Designing a minibinder against a Spiroplasma GNAT acetyltransferase

The binder covered a largely helical surface of a GNAT family acetyltransferase from Spiroplasma, where a patch of hydrophobic side chains lay beside two lysines and an acidic stretch.

Target sequence: MEGINFRAVFNVDNKLFFDALLVRKKVFVDEQNVDITEEIDDFDDKAYHVVGYLLNEAVCCARIYSNDNKWYWGRIAVLGKYRGKKIGNKLMDFLKDFSKKELSLHEVYIHAQNYAVNFYEKNGFKKISDVYMDTNIEHVDMKLLIENED

Starting binder, 65 residues: MKEKFRIFIVKEGDDFEVFLKINRDVSPEERSEIIQLFNRVQDFSFTVNSYEKLEEFVEEVFKLQ

Predicted structure:
Amino acid sequence: MEGINFRAVFNVDNKLFFDALLVRKKVFVDEQNVDITEEIDDFDDKAYHVVGYLLNEAVCCARIYSNDNKWYWGRIAVLGKYRGKKIGNKLMDFLKDFSKKELSLHEVYIHAQNYAVNFYEKNGFKKISDVYMDTNIEHVDMKLLIENED
Amino acid sequence: MKEKFRIFIVKEGDDFEVFLKINRDVSPEERSEIIQLFNRVQDFSFTVNSYEKLEEFVEEVFKLQ
Repeated sequence: MEGINFRAVFNVDNKLFFDALLVRKKVFVDEQNVDITEEIDDFDDKAYHVVGYLLNEAVCCARIYSNDNKWYWGRIAVLGKYRGKKIGNKLMDFLKDFSKKELSLHEVYIHAQNYAVNFYEKNGFKKISDVYMDTNIEHVDMKLLIENED
Repeated sequence: MKEKFRIFIVKEGDDFEVFLKINRDVSPEERSEIIQLFNRVQDFSFTVNSYEKLEEFVEEVFKLQ
């Protein structure tokens, strides 16, 4: 199995963010019908963007950003042809490690699409809200506690 | 005042994908105008395969602002 390499870069003026946009377009815009004029938002300017690469191909992405003194993971996507290959779990491992070691975070939040709740629970997240609608897709908020050394 | 919108032009193979970010502070009227501009850009059928065509594409985006 080819190894996947994860990289993270802060802000939007870089090639890694452009690679993330291509993944986000394919998954959120093309597959899920998210409005392309709403897909990029103001949090992108102040986020760490994460992309996973197989060789030189961007196959998954995420972002890590702060809002109201809470830290979130968002825009979590794996290209359709690479699903079912544990890439999502490897992305979760990288996000946990980066959040702990680079950002010294004790907890993170997500606005999870409801269909993916079981995946996030297996990665340590717990539900913290009821199901709600956003962009015509069911969501639930979830939280992960990150163990840090005092 | 912050920038009102940003356009990203991202190369994918021999083509370019165009993305739009509109700042939250933009008025509803101005947001509508920016979206109309972006939609006109999206309606153009461009195959960008040279620096000359890339320059033409950028100029068309500027004219529509």

All structures and outcomes here were computed by modelling the complex, and none was measured in an experiment. Each mutant was built from, and compared with, the best binder so far, called the parent sequence.

Mutant 1. The mutation p.Phe38Ser replaced a ring on the binder's first helix that rested against target Ile36 and Thr37. It was predicted to destabilize the complex severely. No reliable bound arrangement emerged, probably because a small, polar serine could not fill the ring's space.

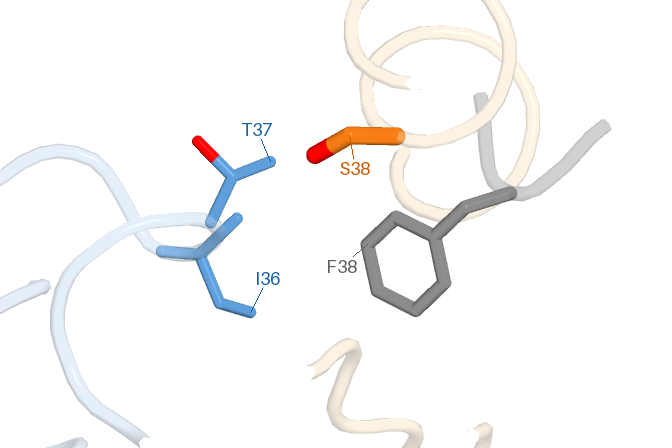
The p.Phe38Ser site by target Ile36 and Thr37, with the old side chain gray, the new one orange and target residues blue. Throughout, dashed lines are the polar contacts of just the one model drawn; the text follows the consensus of the predictions, so the two can differ.

Mutant 2. On the binder's second strand, p.Leu20Asn changed a leucine that touched target Thr37. This was computed to be highly unfavorable, and the model could not place the binder with confidence. An amide may have been too polar for this position.

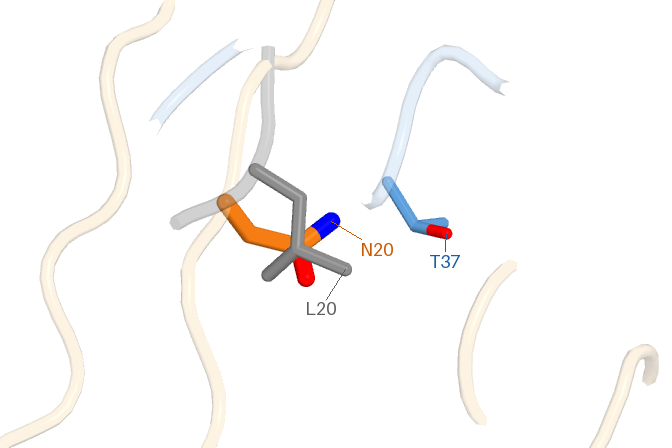
The p.Leu20Asn site beside target Thr37.

Mutant 3. Next door, p.Phe19Ala removed a ring lying against target Leu21, Leu22, Lys25 and Ile40. Strong destabilization was predicted, with no dependable docking. A methyl group presumably left too much of that surface uncovered.

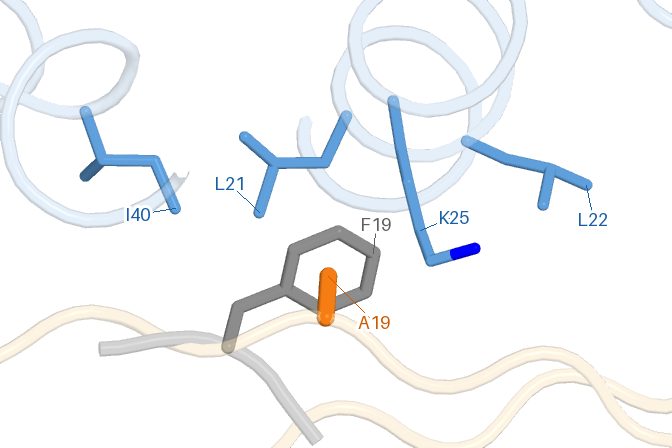
The p.Phe19Ala site among target Leu21, Leu22, Lys25 and Ile40.

Mutant 4. In p.Glu17Arg + p.Phe38Ile, the second-strand glutamate had touched target Leu22 and Lys25, and the phenylalanine target Ile36 and Thr37. The pair was computed to be very unfavorable, leaving the binding mode uncertain. Repulsion between arginine and target Lys25, loss of the ring, or both could have been responsible.

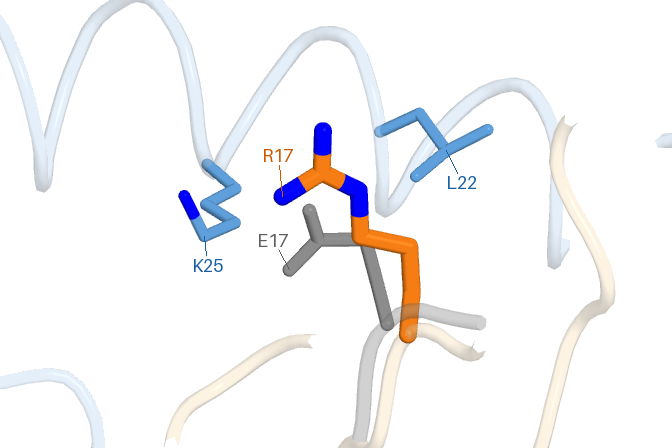
The p.Glu17Arg site near target Leu22 and Lys25.

Mutant 5. Then came p.Phe8Trp + p.Lys21Tyr. The first-strand phenylalanine had covered target Val12, Phe17, Phe18, Leu21 and Ile40, while the second-strand lysine touched target Ile40 and Asp41 and formed salt bridges with Asp42 and Asp45. The predicted effect was neutral, so the parent sequence stayed. Tryptophan kept all of its predecessor's partners except Leu21, and tyrosine hydrogen-bonded to Asp42, perhaps offsetting the lost salt bridges.

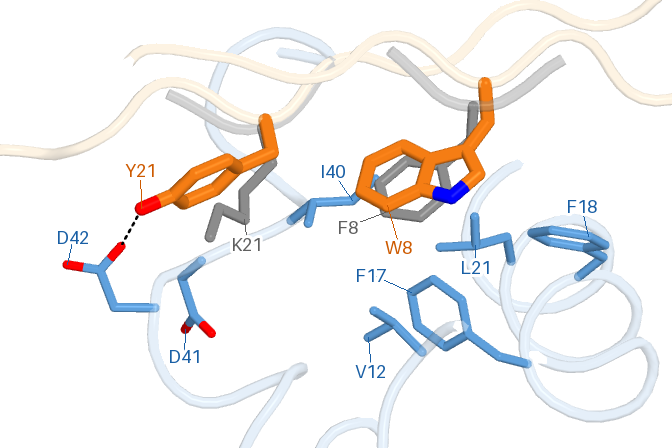
The p.Phe8Trp + p.Lys21Tyr sites with target Val12, Phe17, Phe18, Leu21, Ile40, Asp41 and Asp42.

Mutant 6. The pair p.Phe8Pro + p.Glu12Gln altered that same ring and a first-strand glutamate that touched target Leu22 and paired with Lys26. It was predicted to destabilize the complex greatly, and no trustworthy placement was found. Proline, which lacks the backbone hydrogen donor used in strand pairing, was the likelier cause, although it was not tested alone.

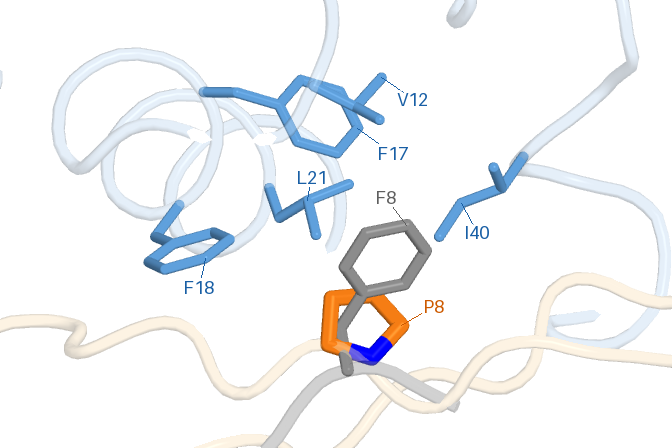
The p.Phe8Pro mutant overlaid on the parent's pose, with target Val12, Phe17, Phe18, Leu21 and Ile40.

Mutant 7. With p.Phe8Ile + p.Arg24Lys, the ring on the hydrophobic patch changed along with a loop arginine that lay against target Asp42 and hydrogen-bonded to it through the backbone. The computed result was essentially unchanged, and neither mutation was kept. Isoleucine reached only target Phe18 and Leu21, and lysine merely grazed Asp42. A smaller hydrophobic residue apparently sufficed at binder position 8.

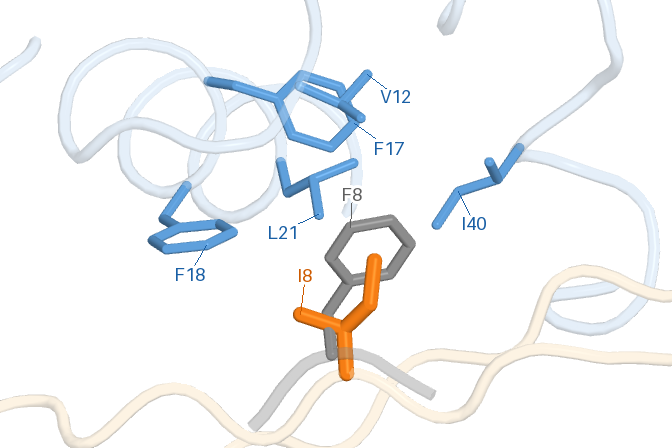
The p.Phe8Ile site facing target Val12, Phe17, Phe18, Leu21 and Ile40.

Mutant 8. The mutation p.Asn23His affected a loop residue that only brushed target Asp42. It was computed to be neutral and was dropped. Histidine made equally little contact, as might be expected at the interface's edge.

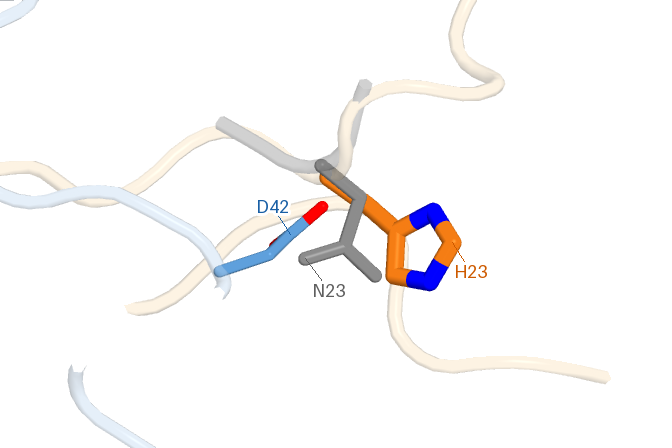
The p.Asn23His site near target Asp42.

Mutant 9. The mutation p.Leu20Ile revisited the strand leucine against target Thr37. It was predicted to stabilize the complex, and this mutant became the parent sequence. Isoleucine touched the same threonine, so no new partner explained the gain. Its beta-branched shape suits strands and may have steadied this one while remaining hydrophobic, unlike asparagine.

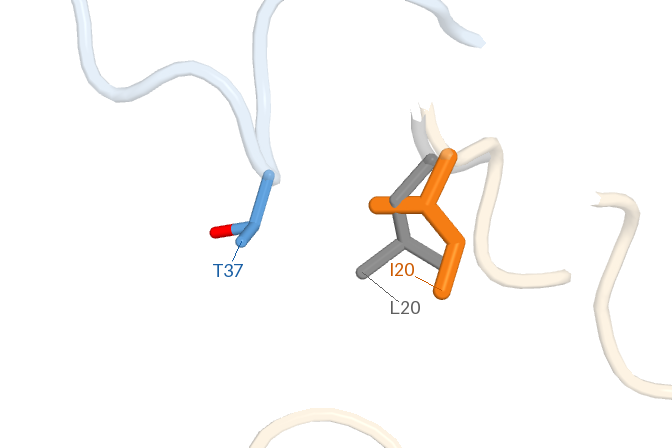
The p.Leu20Ile site beside target Thr37.

Mutant 10. In p.Lys21Gln + p.Asn39His, the lysine had touched target Ile40 and Asp41 and paired with Asp42 and Asp45, whereas the first-helix asparagine had no lasting target contact. The combination was computed to be favorable, and both mutations were carried forward. Glutamine stayed against Ile40 and hydrogen-bonded to Asp45 and the backbone of Asp41, while histidine remained clear of the target. Binder Arg24 gained a salt bridge to target Asp42, and binder Arg6 switched from target Asp13 to Asp45. This reorganized polar network may have helped, but neither mutation was isolated.

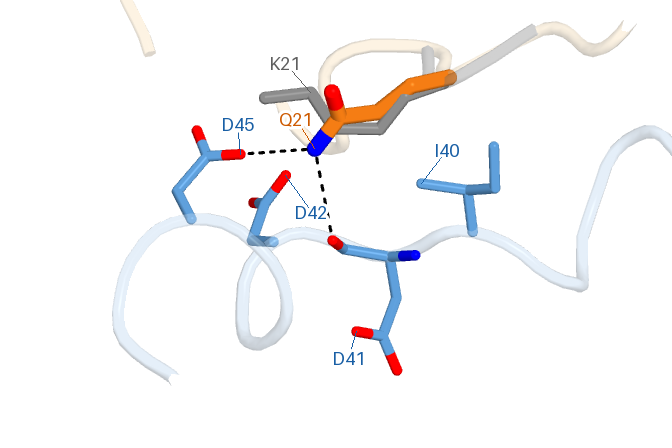
The p.Lys21Gln site with target Ile40, Asp41, Asp42 and Asp45.

Mutant 11. Both mutations in p.Arg31Phe + p.Phe38His lay on the first helix, where arginine had hydrogen-bonded to the backbone of target Thr37 and phenylalanine had touched Ile36 and Thr37. A large destabilization was predicted, without a credible bound structure. Losing the hydrogen bond or introducing a more polar ring could each have contributed.

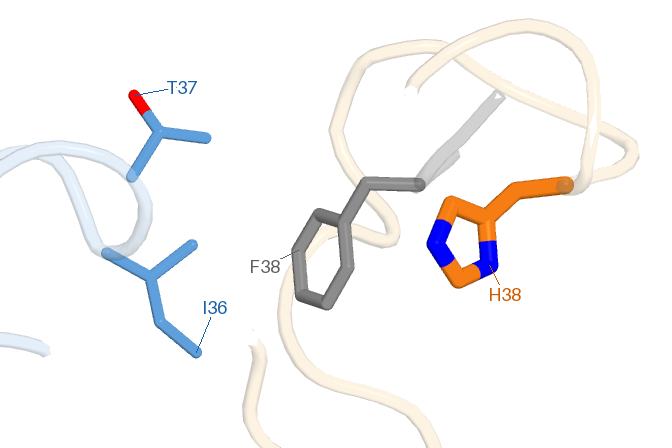
The p.Phe38His mutant overlaid on the parent's pose, with target Ile36 and Thr37.

Mutant 12. The pair p.Glu12Ile + p.Ile22Leu replaced the glutamate contacting target Leu22 and Lys26, and a second-strand isoleucine that skimmed target Thr37 and Asp42. This was computed to be strongly unfavorable. The new isoleucine still touched Leu22 and the leucine remained peripheral, but the Lys26 salt bridge vanished, as did binder Arg31's hydrogen bond to Thr37. Either the lost charge or altered packing within the binder might have mattered.

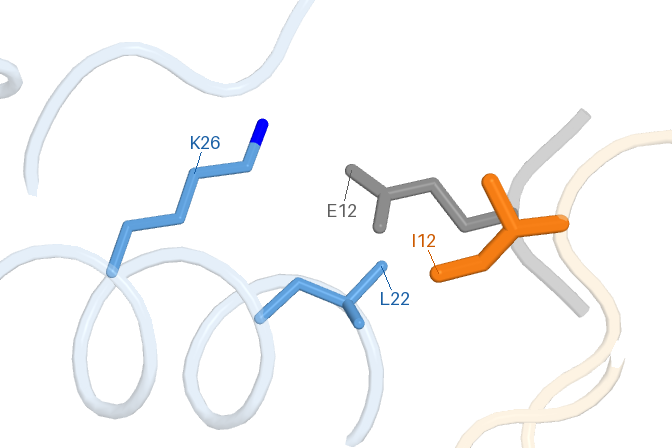
The p.Glu12Ile site near target Leu22 and Lys26.

Mutant 13. In p.Phe19Tyr + p.Ile35Val, the ring had rested on target Leu21, Leu22, Lys25 and Ile40, and the first-helix isoleucine on target Thr37. Together they were predicted to destabilize the complex. Tyrosine lost Leu22, while valine kept Thr37. The added hydroxyl may have shifted the ring, though the smaller valine could also have loosened the fit.

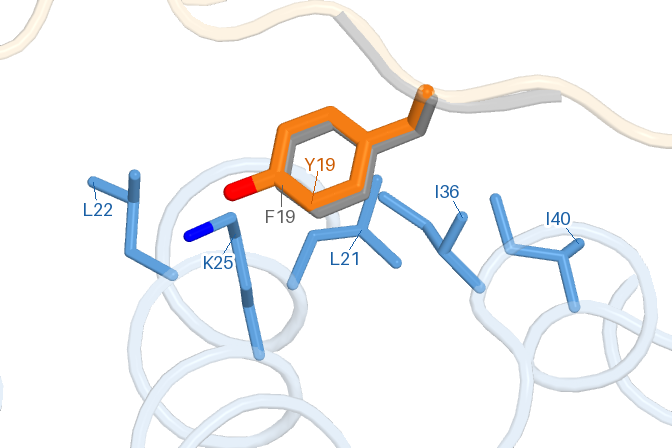
The p.Phe19Tyr site among target Leu21, Leu22, Lys25, Ile36 and Ile40.

Mutant 14. The mutations p.Gln21Asn + p.Arg31Gln shortened two hydrogen-bonding residues, the glutamine reaching target Asp45 and the Asp41 backbone, and the arginine reaching the Thr37 backbone. The computed effect was highly unfavorable. Asparagine retained only target Ile40, and the new glutamine made no persistent contact. Both were probably too short to reach their predecessors' hydrogen-bond partners.

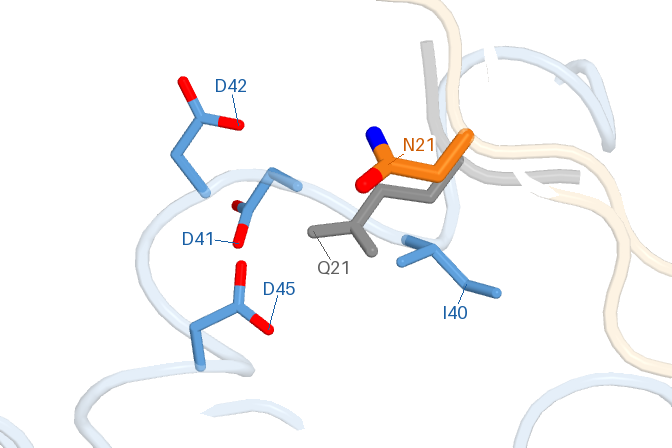
The p.Gln21Asn site with target Ile40, Asp41, Asp42 and Asp45.

Mutant 15. On its own, p.Ile22Thr changed the strand residue that scarcely met target Thr37 and Asp42. It was predicted to destabilize the complex sharply, and the binder could not be positioned reliably. Such faint contacts did not explain this. Isoleucine may instead have supported the binder's fold, which could also account for mutant 12.

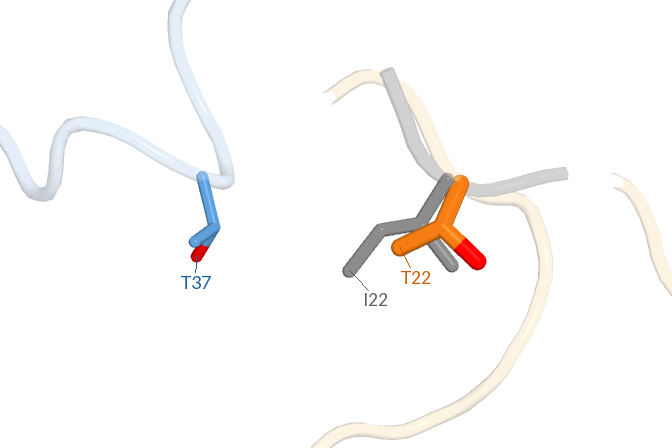
The p.Ile22Thr site near target Thr37.

Mutant 16. In p.Glu17Ile + p.Gln21Lys, the glutamate had touched target Leu22 and by now paired with Lys25, while the glutamine had touched Ile40 and hydrogen-bonded to Asp41 and Asp45. The pair was computed to be unfavorable. Isoleucine touched only Lys25, without a salt bridge, and binder Arg31 lost its bond to Thr37. Lysine recovered its salt bridges to Asp42 and Asp45, which apparently could not offset the losses.

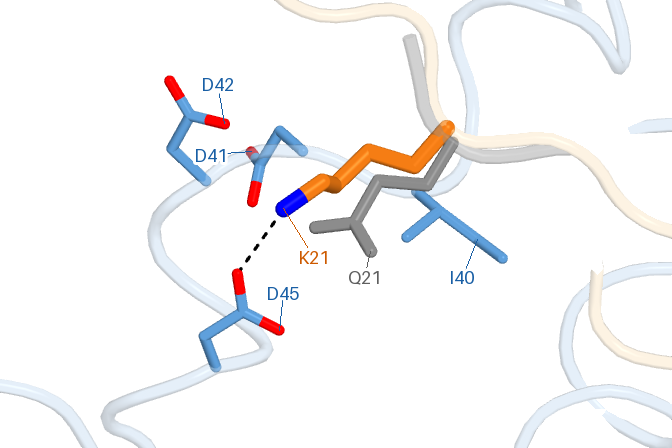
The p.Gln21Lys site with target Ile40, Asp41, Asp42 and Asp45.

Mutant 17. The mutation p.Glu12Asp shortened the acid that touched target Leu22 and paired with Lys26. No appreciable change was predicted, and the parent sequence stood. Aspartate kept Leu22 but lost the salt bridge, suggesting that this bond was dispensable, at least while a negative charge remained nearby.

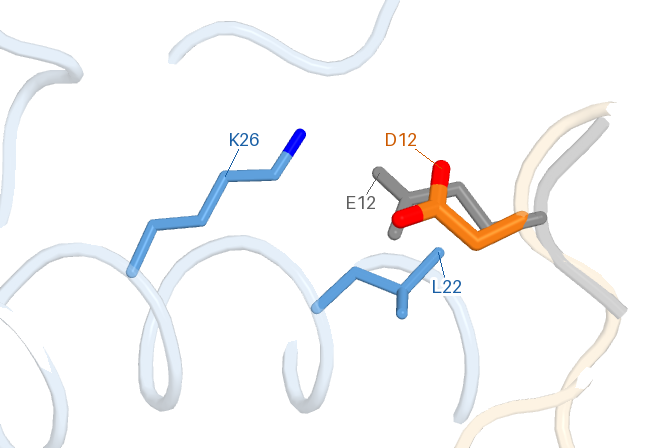
The p.Glu12Asp site near target Leu22 and Lys26.

Mutant 18. In a binder loop, p.Val48Ile enlarged a residue with no regular target contact. It was computed to be neutral and was not retained. Isoleucine also stayed off the target, so its extra carbon presumably had little to act on.

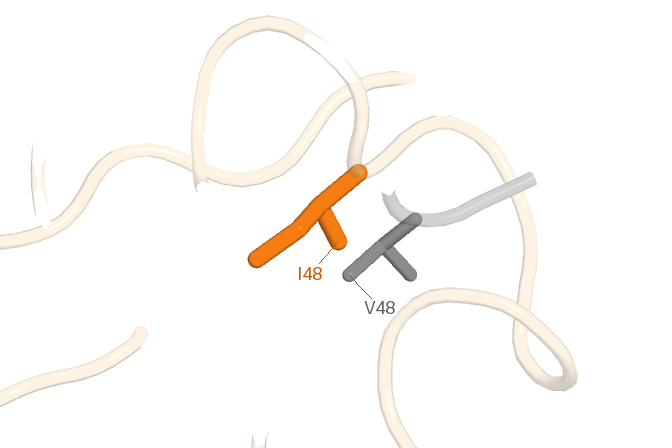
The p.Val48Ile site, with no target residue close enough to draw.

Mutant 19. The pair p.Met1Gly + p.Ser32Lys changed the terminal methionine, which grazed target Asp42 and Asp45, and a first-helix serine with no steady target contact. It was predicted to stabilize the complex, and both mutations were kept. Neither new residue engaged the target, but binder Arg6 paired with target Asp13 again and binder Phe19 reached target Ile36. The benefit seemed indirect, perhaps from lysine's greater helix propensity or a less bulky terminus.

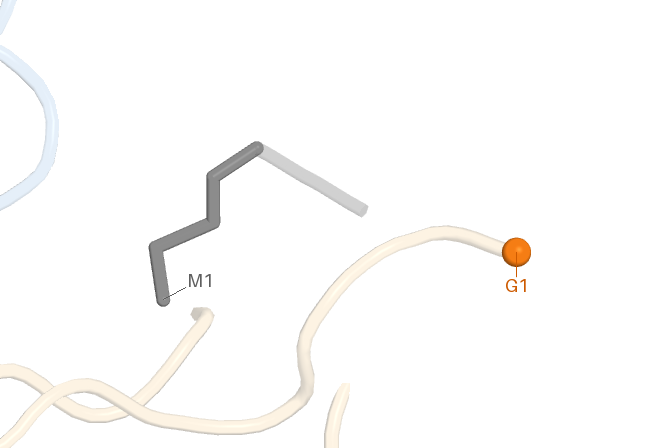
The p.Met1Gly site, with the old binder overlaid on the new pose and no target residue close enough to draw.

The best design was mutant 19, carrying p.Met1Gly + p.Leu20Ile + p.Lys21Gln + p.Ser32Lys + p.Asn39His. Its interface was confidently modelled and was computed to be far more favorable than the starting one.

Final binder: GKEKFRIFIVKEGDDFEVFIQINRDVSPEERKEIIQLFHRVQDFSFTVNSYEKLEEFVEEVFKLQ

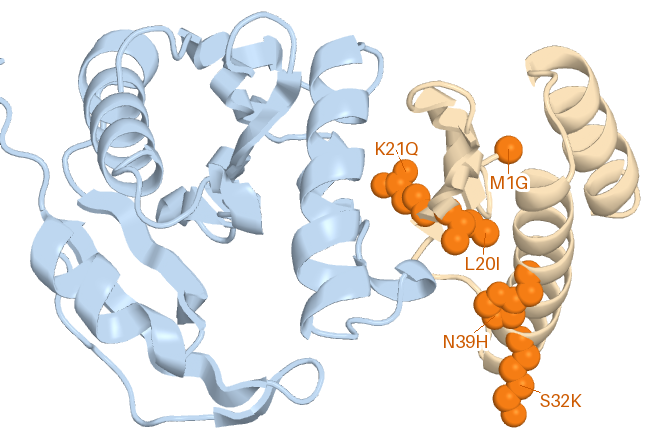
The whole final complex, with the target pale blue, the binder pale orange and side chains differing from the start as orange spheres.

For this target, the predictions favored a hydrophobic center. Binder Phe8, Val10 and Phe19 covered the patch around target Phe18, Leu21, Leu22 and Ile40, with position 8 accepting hydrophobic residues of different sizes and position 19 doing best as phenylalanine. Binder Ile20, Ile35 and Phe38 gathered around target Thr37, and Ile22 was worth keeping despite its slight contact.

Around that center, the predictions favored acids at binder positions 12 and 17, facing target Lys26 and Lys25, and long hydrogen-bond donors, Gln21 and Arg31, reaching the target's backbone and acidic stretch. Much of this evidence came from paired mutations. They argued against small residues at binder positions 19 and 38, polar ones at 20 and 22, and, less certainly, proline at 8, loss of the acid at 17 and shorter side chains at 21 and 31.